# Designing a nanobody against an NfeD-like domain

The target is an NfeD-like C-terminal domain-containing protein from Nakamurella; the sequence used may be just one domain of it.

Target sequence: MTDSGAIGAVGTISIPTRGERGPGEVVLTLGGVRECYIADSDAPIERGQSVLVVDVAPHRHVTVVPWAGFPVPGAPVPQ

The binder is a nanobody of 119 residues, with three binding loops (CDR1, CDR2 and CDR3) on a framework.

Starting design: QVQLVESGGGLVQAGGSLRLSCGASGTVFRIVLMGWYRQASGKQRELVASILLERNTEYADSVKGRFTISRDNAKNTVYLQMNSLKPEDTAVYYCKADGYKKAKEYDYWGQGTQVTVSS

Backbone model:
């Protein structure tokens, strides 16, 4: 059973992900505790990049996407 | 099939308040980021407020201190409390939801609700 409390967390890649070639690692802070999670992604994500957790799986696995921050308030919406 | 339904718009006097609601139904993916956008006549649609689950929020400078976004994840519903309304807030307000199935992103827009603030 996965802990869905990690969904929506923003973290930093500590070991690069390799997309379909394999996972990397992400550091998350949950409840004030920094812990490493195994990070899966569709495309490779480099060390030091910010990511958003969008899914969780057992044994400390998470699915992440690149996180560029909140959308810019007041900016025009792309078509 | 996901549908976003906005409600709570209408006509209000300047200085008044409105509360917008947006419910998501039919989802087969996890909705992570929700937000409110607005489009005034003759202008481009712009972000007003966004919320990451029930956690972090972001606001346009023009609405900070007056608008509050909140979310009920159990109902996949997002709210926008609009206080101290000004004529400049007149616009069609749209709800947006960004969801994920694994790493694949899906985004959906509501059909909009009109907010008109009279002097």
């Amino acid at each position: 059973m996965t802990d869905s409390g990690a969904i929506g967390a923003v973290g930093t890649i500590s070991i690069p992900t390799r997309g379909e070639r394999g996972p990397g690692e992400v550091v998350l802070t949950l409840g004030g505790v920094r812990e490493c999670y195994i990070a899966d992604s569709d495309a490779p994500i480099e060390r030091g990049q910010s990511v958003l957790v969008v899914d969780v799986a057992p044994h400390r696995h998470v699915t992440v996407v690149p996180w560029a921050g909140f959308p810019v308030p007041g900016a025009p919406v792309p078509q | 099939q996901v549908q976003l339904v906005e409600s709570g718009g209408g006509l209000v006097q300047a200085g008044g308040s409105l509360r917008l609601s947006c419910g998501a139904s039919g989802t087969v993916f996890r909705i992570v980021l929700m937000g409110w956008y607005r489009q005034a006549s003759g202008k481009q649609r712009e972000l007003v407020a966004s919320i990451l689950l029930e956690r972090n929020t972001e606001y346009a400078d023009s609405v900070k201190g007056r608008f509050t976004i909140s979310r009920d994840n159990a109902k996949n519903t997002v709210y926008l409390q609009m206080n101290s309304l000004k004529p400049e807030d007149t616009a069609v307000y749209y709800c947006k939801a960004d969801g994920y199935k694994k790493a694949k992103e899906y985004d959906y827009w509501g059909q909009g609700t009109q907010v008109t603030v009279s002097s």

The site spans a short helix near the target's N-terminus, several strands, and loops that include a proline-rich tail. Numbering runs sequentially along each chain, rather than by an antibody scheme. All structures and changes in binding here come from computation, not experiment.

Every mutation is made in the binder, and each trial builds on the running best. At first that is the starting design, which the model cannot place reliably on the target.

## Trial 1

Q: What happens when Arg55 goes to Lys in CDR2 and Lys104 to Arg in CDR3?

A: Predicted affinity is essentially unchanged, and neither mutation is kept. Both preserve a positive charge, and there is still no dependable pose to interpret.

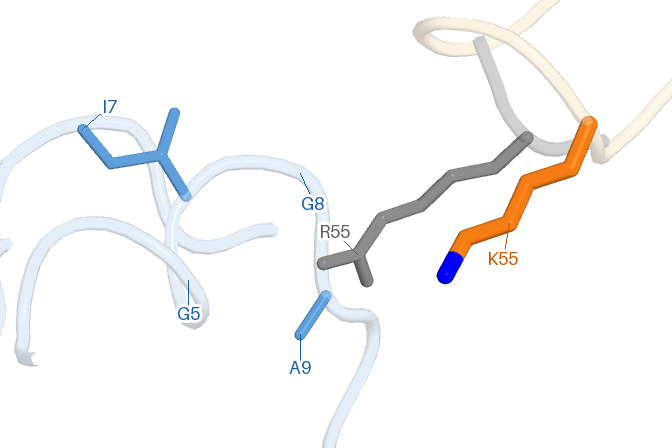
Arg55 to Lys near target Ile7, Gly8 and Ala9, with the old side chain gray, the new one orange and the target blue. Here and below, any dashes link polar atoms that lie close in one sampled model; the text goes by what most predictions agree on, which may be fewer bonds.

## Trial 2

Q: How do Leu53 to Arg and Tyr59 to Gln, both in CDR2, fare?

A: The design is more likely to bind, by the model, and becomes the running best. A credible pose emerges, with Arg53 against target Ile7 and Gln59 grazing target Pro73. Arginine's long hydrocarbon stem can cover a nonpolar side chain while its charge stays in water, but either mutation could be responsible.

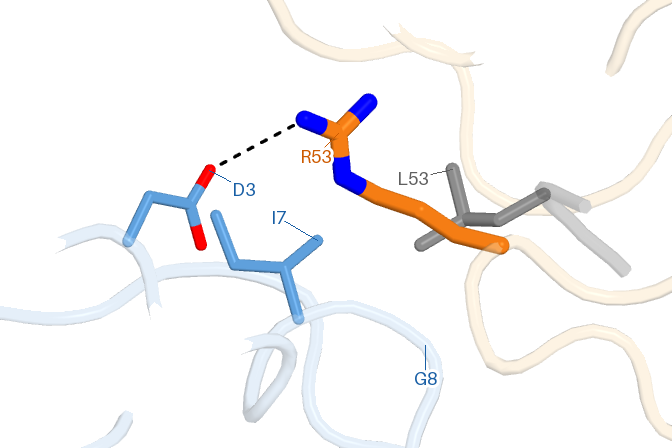
Leu53 to Arg beside target Asp3, Ile7 and Gly8.

## Trial 3

Q: What follows from Ile51 to Ala and Thr57 to Met in CDR2?

A: The pair is predicted to be tolerated, without gain, and is not kept. Both positions only brush target Phe70 before and after, which may explain why size matters little. Binder Glu54 loses contact with target Gly8 and Ala9 at no evident cost.

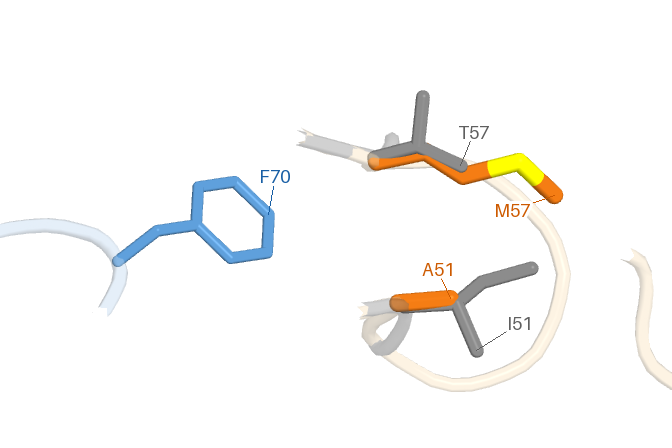
Thr57 to Met and Ile51 to Ala near target Phe70.

## Trial 4

Q: What about Asn56 to Leu in CDR2 with Tyr100 to Val in CDR3?

A: Computed binding goes down sharply, and the running best stands. Asn56 lay against target Phe70 and Tyr100 against target Val54 and Val65; now the pose is uncertain. Valine may be too short to replace the ring, though Leu56 could share the blame.

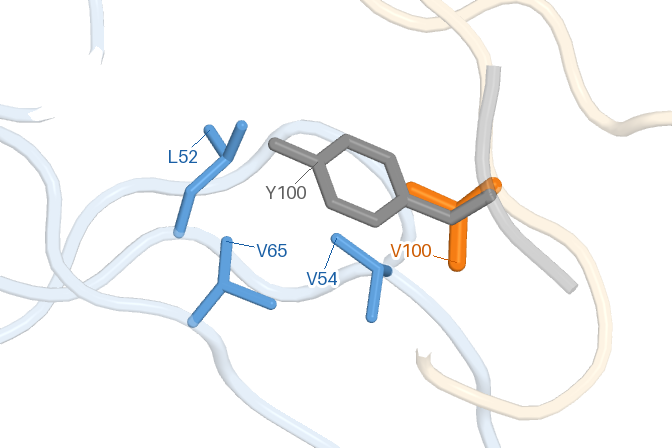
Tyr100 to Val beside target Leu52, Val54 and Val65.

## Trial 5

Q: How does CDR2 respond to Leu52 to Trp and Glu54 to Met?

A: Predicted affinity decreases greatly, so both are dropped. Binder Leu52 nestled among target Leu52, Trp67 and Phe70, while Glu54 met target Gly8 and Ala9. The variant has no trustworthy placement, perhaps because tryptophan overfills that hydrophobic cluster.

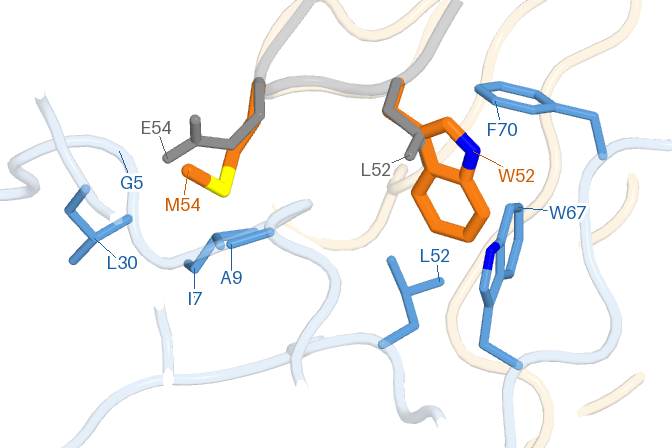
Leu52 to Trp and Glu54 to Met, laid onto the earlier design's pose, near target Ala9, Leu52, Trp67 and Phe70.

## Trial 6

Q: What comes of Ile51 to Met and Arg53 to Thr in CDR2?

A: Computed binding holds about level, and the running best stays. Met51 skims target Phe70 as isoleucine did. Thr53 trades arginine's packing on target Ile7 for light contact with Ile7 and Gly8, so arginine seems dispensable here.

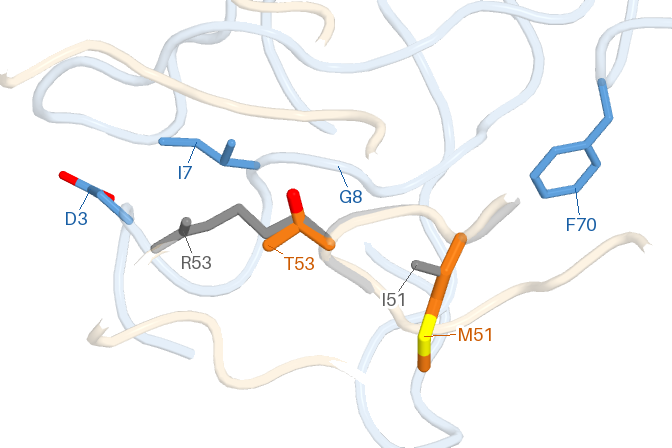
Arg53 to Thr and Ile51 to Met near target Ile7, Gly8 and Phe70.

## Trial 7

Q: What do Glu54 to Ala and Asn56 to Asp do in CDR2?

A: Predicted affinity increases, and both enter the running best. Ala54 keeps glutamate's contact with target Ala9, though not with Gly8, and Asp56 rests on target Phe70 as asparagine did. A methyl group may suit this small, nonpolar spot better than a carboxylate, but the contacts do not settle which mutation helps.

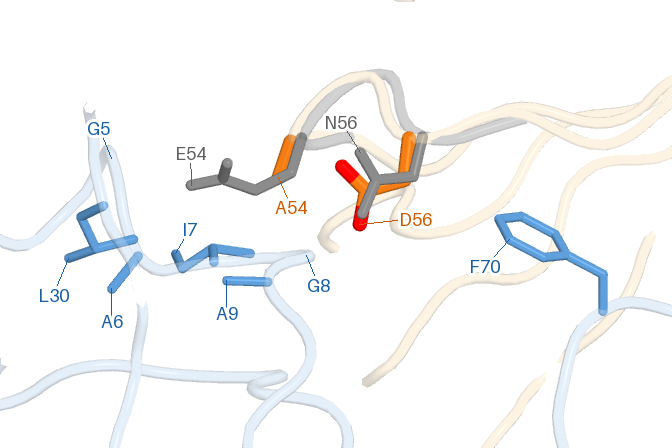
Glu54 to Ala and Asn56 to Asp near target Gly8, Ala9 and Phe70.

## Trial 8

Q: Where do Leu52 to Phe in CDR2 and Tyr100 to Phe in CDR3 lead?

A: The design is far less likely to bind, by the model, and is set aside. Both original residues sat on hydrophobic target patches, yet the pose now becomes unreliable. A rigid ring may fit poorly at binder position 52, or Tyr100 may need its hydroxyl.

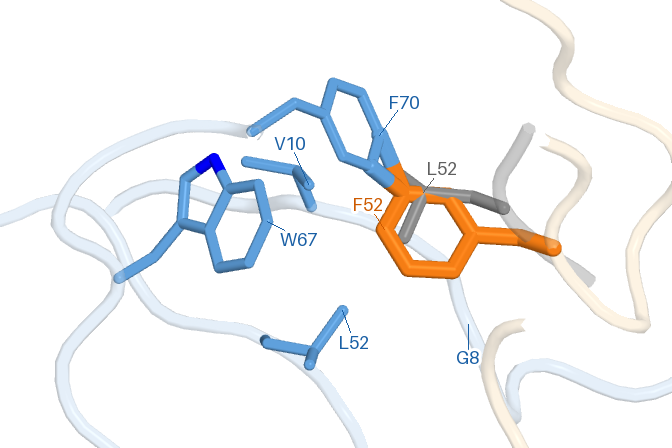
Leu52 to Phe among target Leu52, Trp67 and Phe70.

## Trial 9

Q: What is the effect of Arg30 to Met in CDR1 and Ser50 to Arg in CDR2?

A: The pair is predicted to be severely damaging and is discarded. Met30 still meets target Ile7 but, being uncharged, loses arginine's salt bridge to target Asp55. Arg50 presses on target Phe70, where serine only grazed Phe70 and Pro71. Binder Leu33 and Leu47 lose their hold on the target's tail, suggesting that the bulky arginine displaces it.

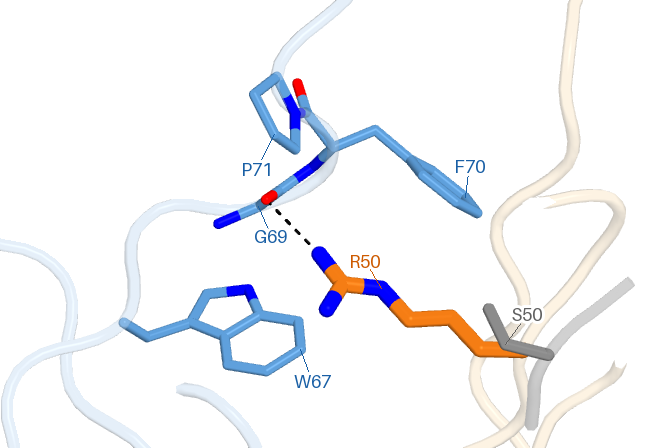
Ser50 to Arg beside target Trp67, Phe70 and Pro71.

## Trial 10

Q: What happens with Lys96 to Met and Asp107 to Lys in CDR3?

A: Predicted affinity barely moves, and neither is carried forward. These positions make no lasting contact with the target in either form, which probably explains why their charges matter so little.

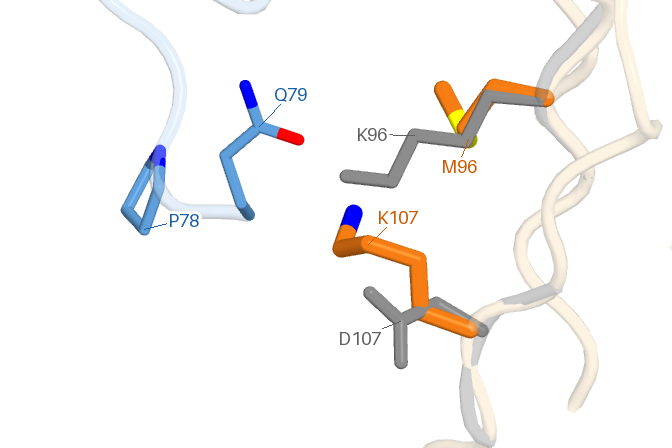
Asp107 to Lys and Lys96 to Met, with target Pro78 and Gln79.

## Trial 11

Q: How do Leu33 to Pro in CDR1 and Arg53 to Asn in CDR2 fare?

A: Computed binding goes down, leaving the running best in place. Pro33 touches target Leu52 instead of Phe70 and Pro71, and binder Ser50 moves against Phe70. Asn53 exchanges packing on target Ile7 for a hydrogen bond to the Gly8 backbone, while binder Ala54 leaves target Ala9. Losing leucine's reach to the tail is one plausible cause.

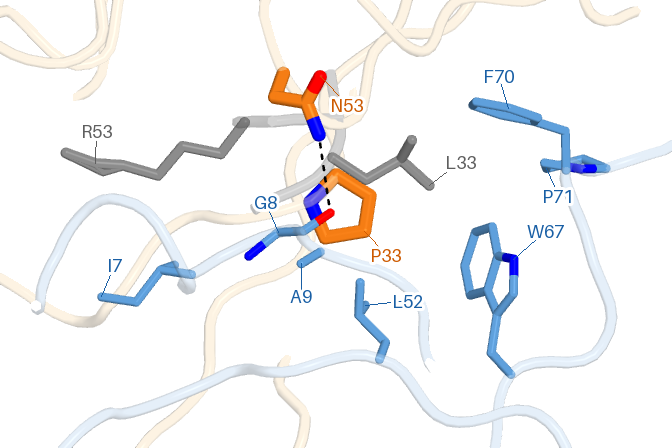
Arg53 to Asn and Leu33 to Pro near target Gly8, Leu52, Phe70 and Pro71.

## Trial 12

Q: What about Leu52 to Tyr in CDR2 with Ala103 to Thr in CDR3?

A: Predicted affinity decreases steeply, and the pair is not kept. Ala103 lay against target Asp42 and binder Leu52 in its hydrophobic cluster, but the model can no longer position the nanobody with confidence. Every aromatic tried at position 52 has ended this way, pointing to a poor fit, although each had a partner mutation.

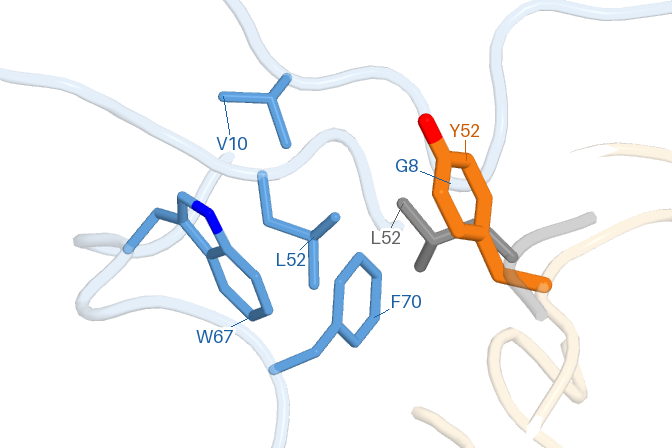
Leu52 to Tyr among target Leu52, Trp67 and Phe70.

## Trial 13

Q: What follows from Ala54 to Met and Asp56 to Trp in CDR2?

A: The design is less likely to bind, by the model, so both are dropped. Met54 adds target Gly8 to its contact with Ala9, while Trp56 leaves target Phe70 for Val10. Extra hydrophobic bulk does not pay here, possibly because it costs the Phe70 contact.

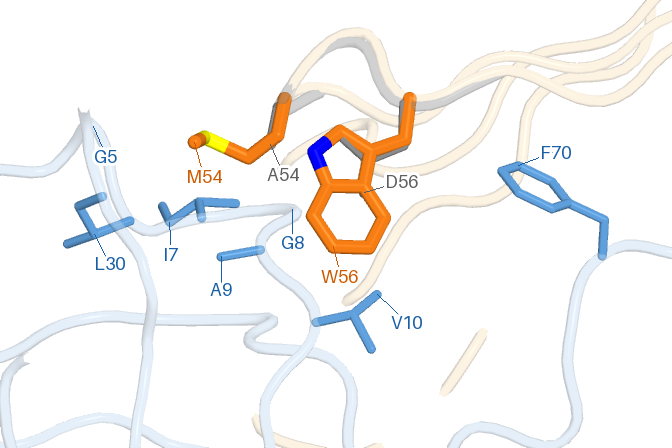
Ala54 to Met and Asp56 to Trp near target Gly8, Ala9, Val10 and Phe70.

## Trial 14

Q: What do Glu58 to Asn in CDR2 and Ala103 to Thr in CDR3 bring?

A: Together they are predicted to be advantageous, and they join the running best. Asn58 stays on target Phe70 and hydrogen-bonds to the Pro71 backbone, using an amide donor that glutamate lacks. Thr103 keeps alanine's packing on target Asp42, adds a hydrogen bond to it and reaches Val65.

Binder Ala54 also forms a backbone-to-backbone hydrogen bond with target Gly8, while binder Val32 leaves target Val54 and the two Leu52 residues separate. The new hydrogen bonds plausibly outweigh those losses. Thr103's presence here also suggests that Tyr52 was the trouble in trial 12.

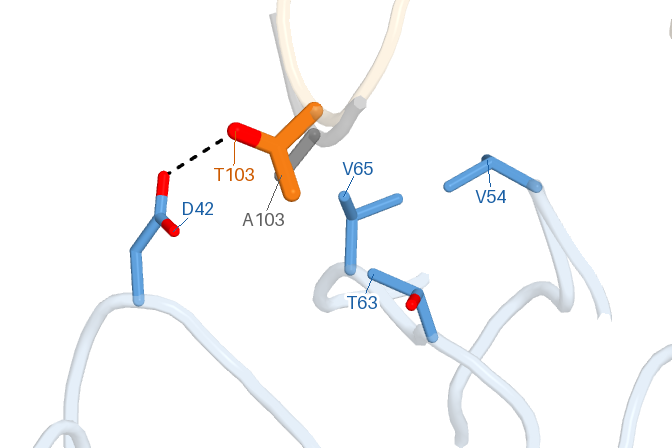
Ala103 to Thr beside target Asp42, Thr63 and Val65.

## Trial 15

Q: What comes of Leu33 to Ile in CDR1 and Gln59 to Tyr in CDR2?

A: Predicted affinity decreases, and neither is retained. Ile33 shifts from target Phe70 and Pro71 to Leu52 and Trp67, and Tyr59 loses glutamine's light touch on target Pro73. Binder Ser50 and Leu52 gain packing, but hydrogen bonds to the target backbone at Ser4, Gly8 and Pro71 disappear. As with proline, position 33 lets go of the tail, so leucine's shape may matter.

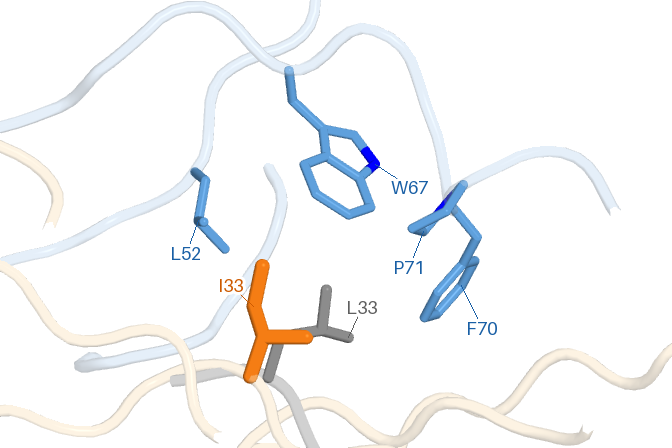
Leu33 to Ile among target Leu52, Trp67, Phe70 and Pro71.

## Trial 16

Q: Where do Ser50 to Gly in CDR2 and Tyr100 to Ser in CDR3 lead?

A: Computed binding goes down a long way, and the running best stands. Gly50 skims target Phe70 but no longer Pro71. Tyrosine covered target Leu52, Val54 and Val65, whereas Ser100 reaches only Val54, probably leaving that patch underfilled. Binder Lys102 gains a salt bridge to target Asp42, but Thr103 loses its hydrogen bond there, as does Arg53 with target Ser4.

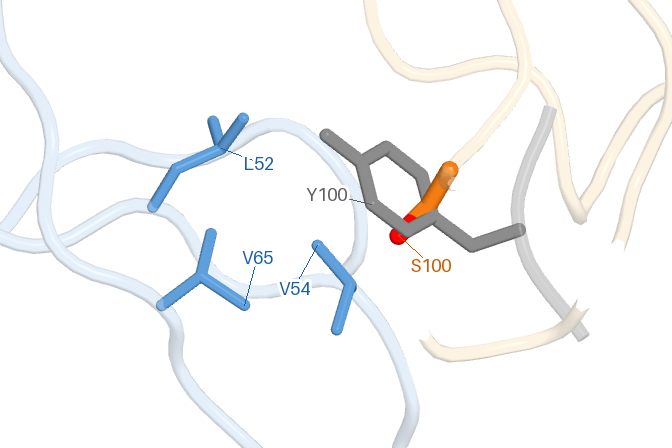
Tyr100 to Ser beside target Leu52, Val54 and Val65.

## Trial 17

Q: How does CDR2 respond to Ala54 to Gly and Asn58 to Gly?

A: The pair is predicted to be damaging and is left behind. Gly54 keeps the backbone bond to target Gly8 but has no methyl for Ala9. Gly58 loses the hydrogen bond to target Pro71 and scarcely reaches Phe70. Binder Leu52 regains target Leu52, apparently too little to offset the missing side chains and a presumably floppier loop.

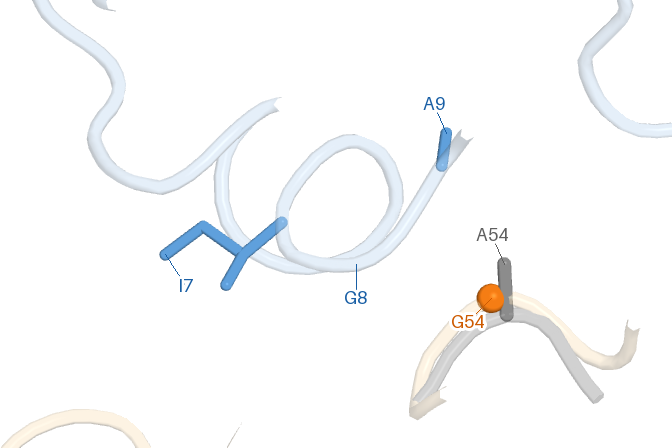
Ala54 to Gly beside target Ile7, Gly8 and Ala9.

## Trial 18

Q: What is the effect of Val32 to Gln in CDR1 and Ser50 to Thr in CDR2?

A: The design is much less likely to bind, by the model, and is not kept. Valine touched target Leu52; Gln32 also reaches Gly8 and Val54, bringing a polar amide onto a nonpolar surface. Thr50 presses on target Pro71, which serine only brushed, and binder Arg53 loses its bond to target Ser4. Either burying the amide or crowding the tail could explain the loss.

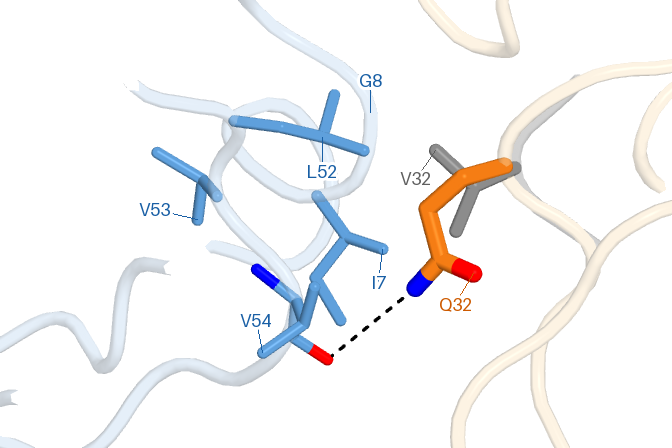
Val32 to Gln near target Gly8, Leu52 and Val54.

## What this target wants from a binder

The overall best is the design from trial 14, carrying Leu53 to Arg, Glu54 to Ala, Asn56 to Asp, Glu58 to Asn, Tyr59 to Gln and Ala103 to Thr. It is far more likely to bind than the start, by the model, although its predicted interface is only moderately certain.

Final design: QVQLVESGGGLVQAGGSLRLSCGASGTVFRIVLMGWYRQASGKQRELVASILRARDTNQADSVKGRFTISRDNAKNTVYLQMNSLKPEDTAVYYCKADGYKKTKEYDYWGQGTQVTVSS

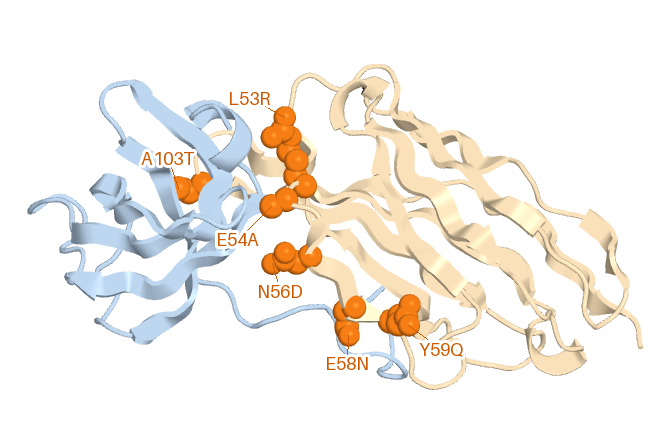
The whole final complex, with the target pale blue, the binder pale orange and side chains that differ from the start as orange spheres.

Because mutations came in pairs, single-position preferences are inferences. The predictions favor well-fitted hydrophobic contacts: binder Leu52 on target Trp67 and Phe70, Leu33 on target Phe70 and Pro71, Val32 on target Leu52, and Tyr100 across target Leu52, Val54 and Val65. The nanobody's unmutated framework also holds the tail, with Leu47 on target Pro71 and Pro73, Gln44 on Pro76, and Tyr37, Arg45 and Trp109 on Val77.

Around these, the predictions favor compact side chains: binder Ala54 by target Gly8 and Ala9, Asp56 on Phe70, and hydrogen-bond donors Asn58 and Thr103 facing the Pro71 backbone and Asp42. Binder Arg30 and Arg53 cover target Ile7, though position 53 also accepts threonine. Binder positions 51, 57, 96 and 107 appear permissive.

The predictions argue against aromatics at binder position 52, replacing Leu33, Ser50 or Tyr100, a polar residue at 32, bulk at 54 and 56, and glycine at 54 and 58.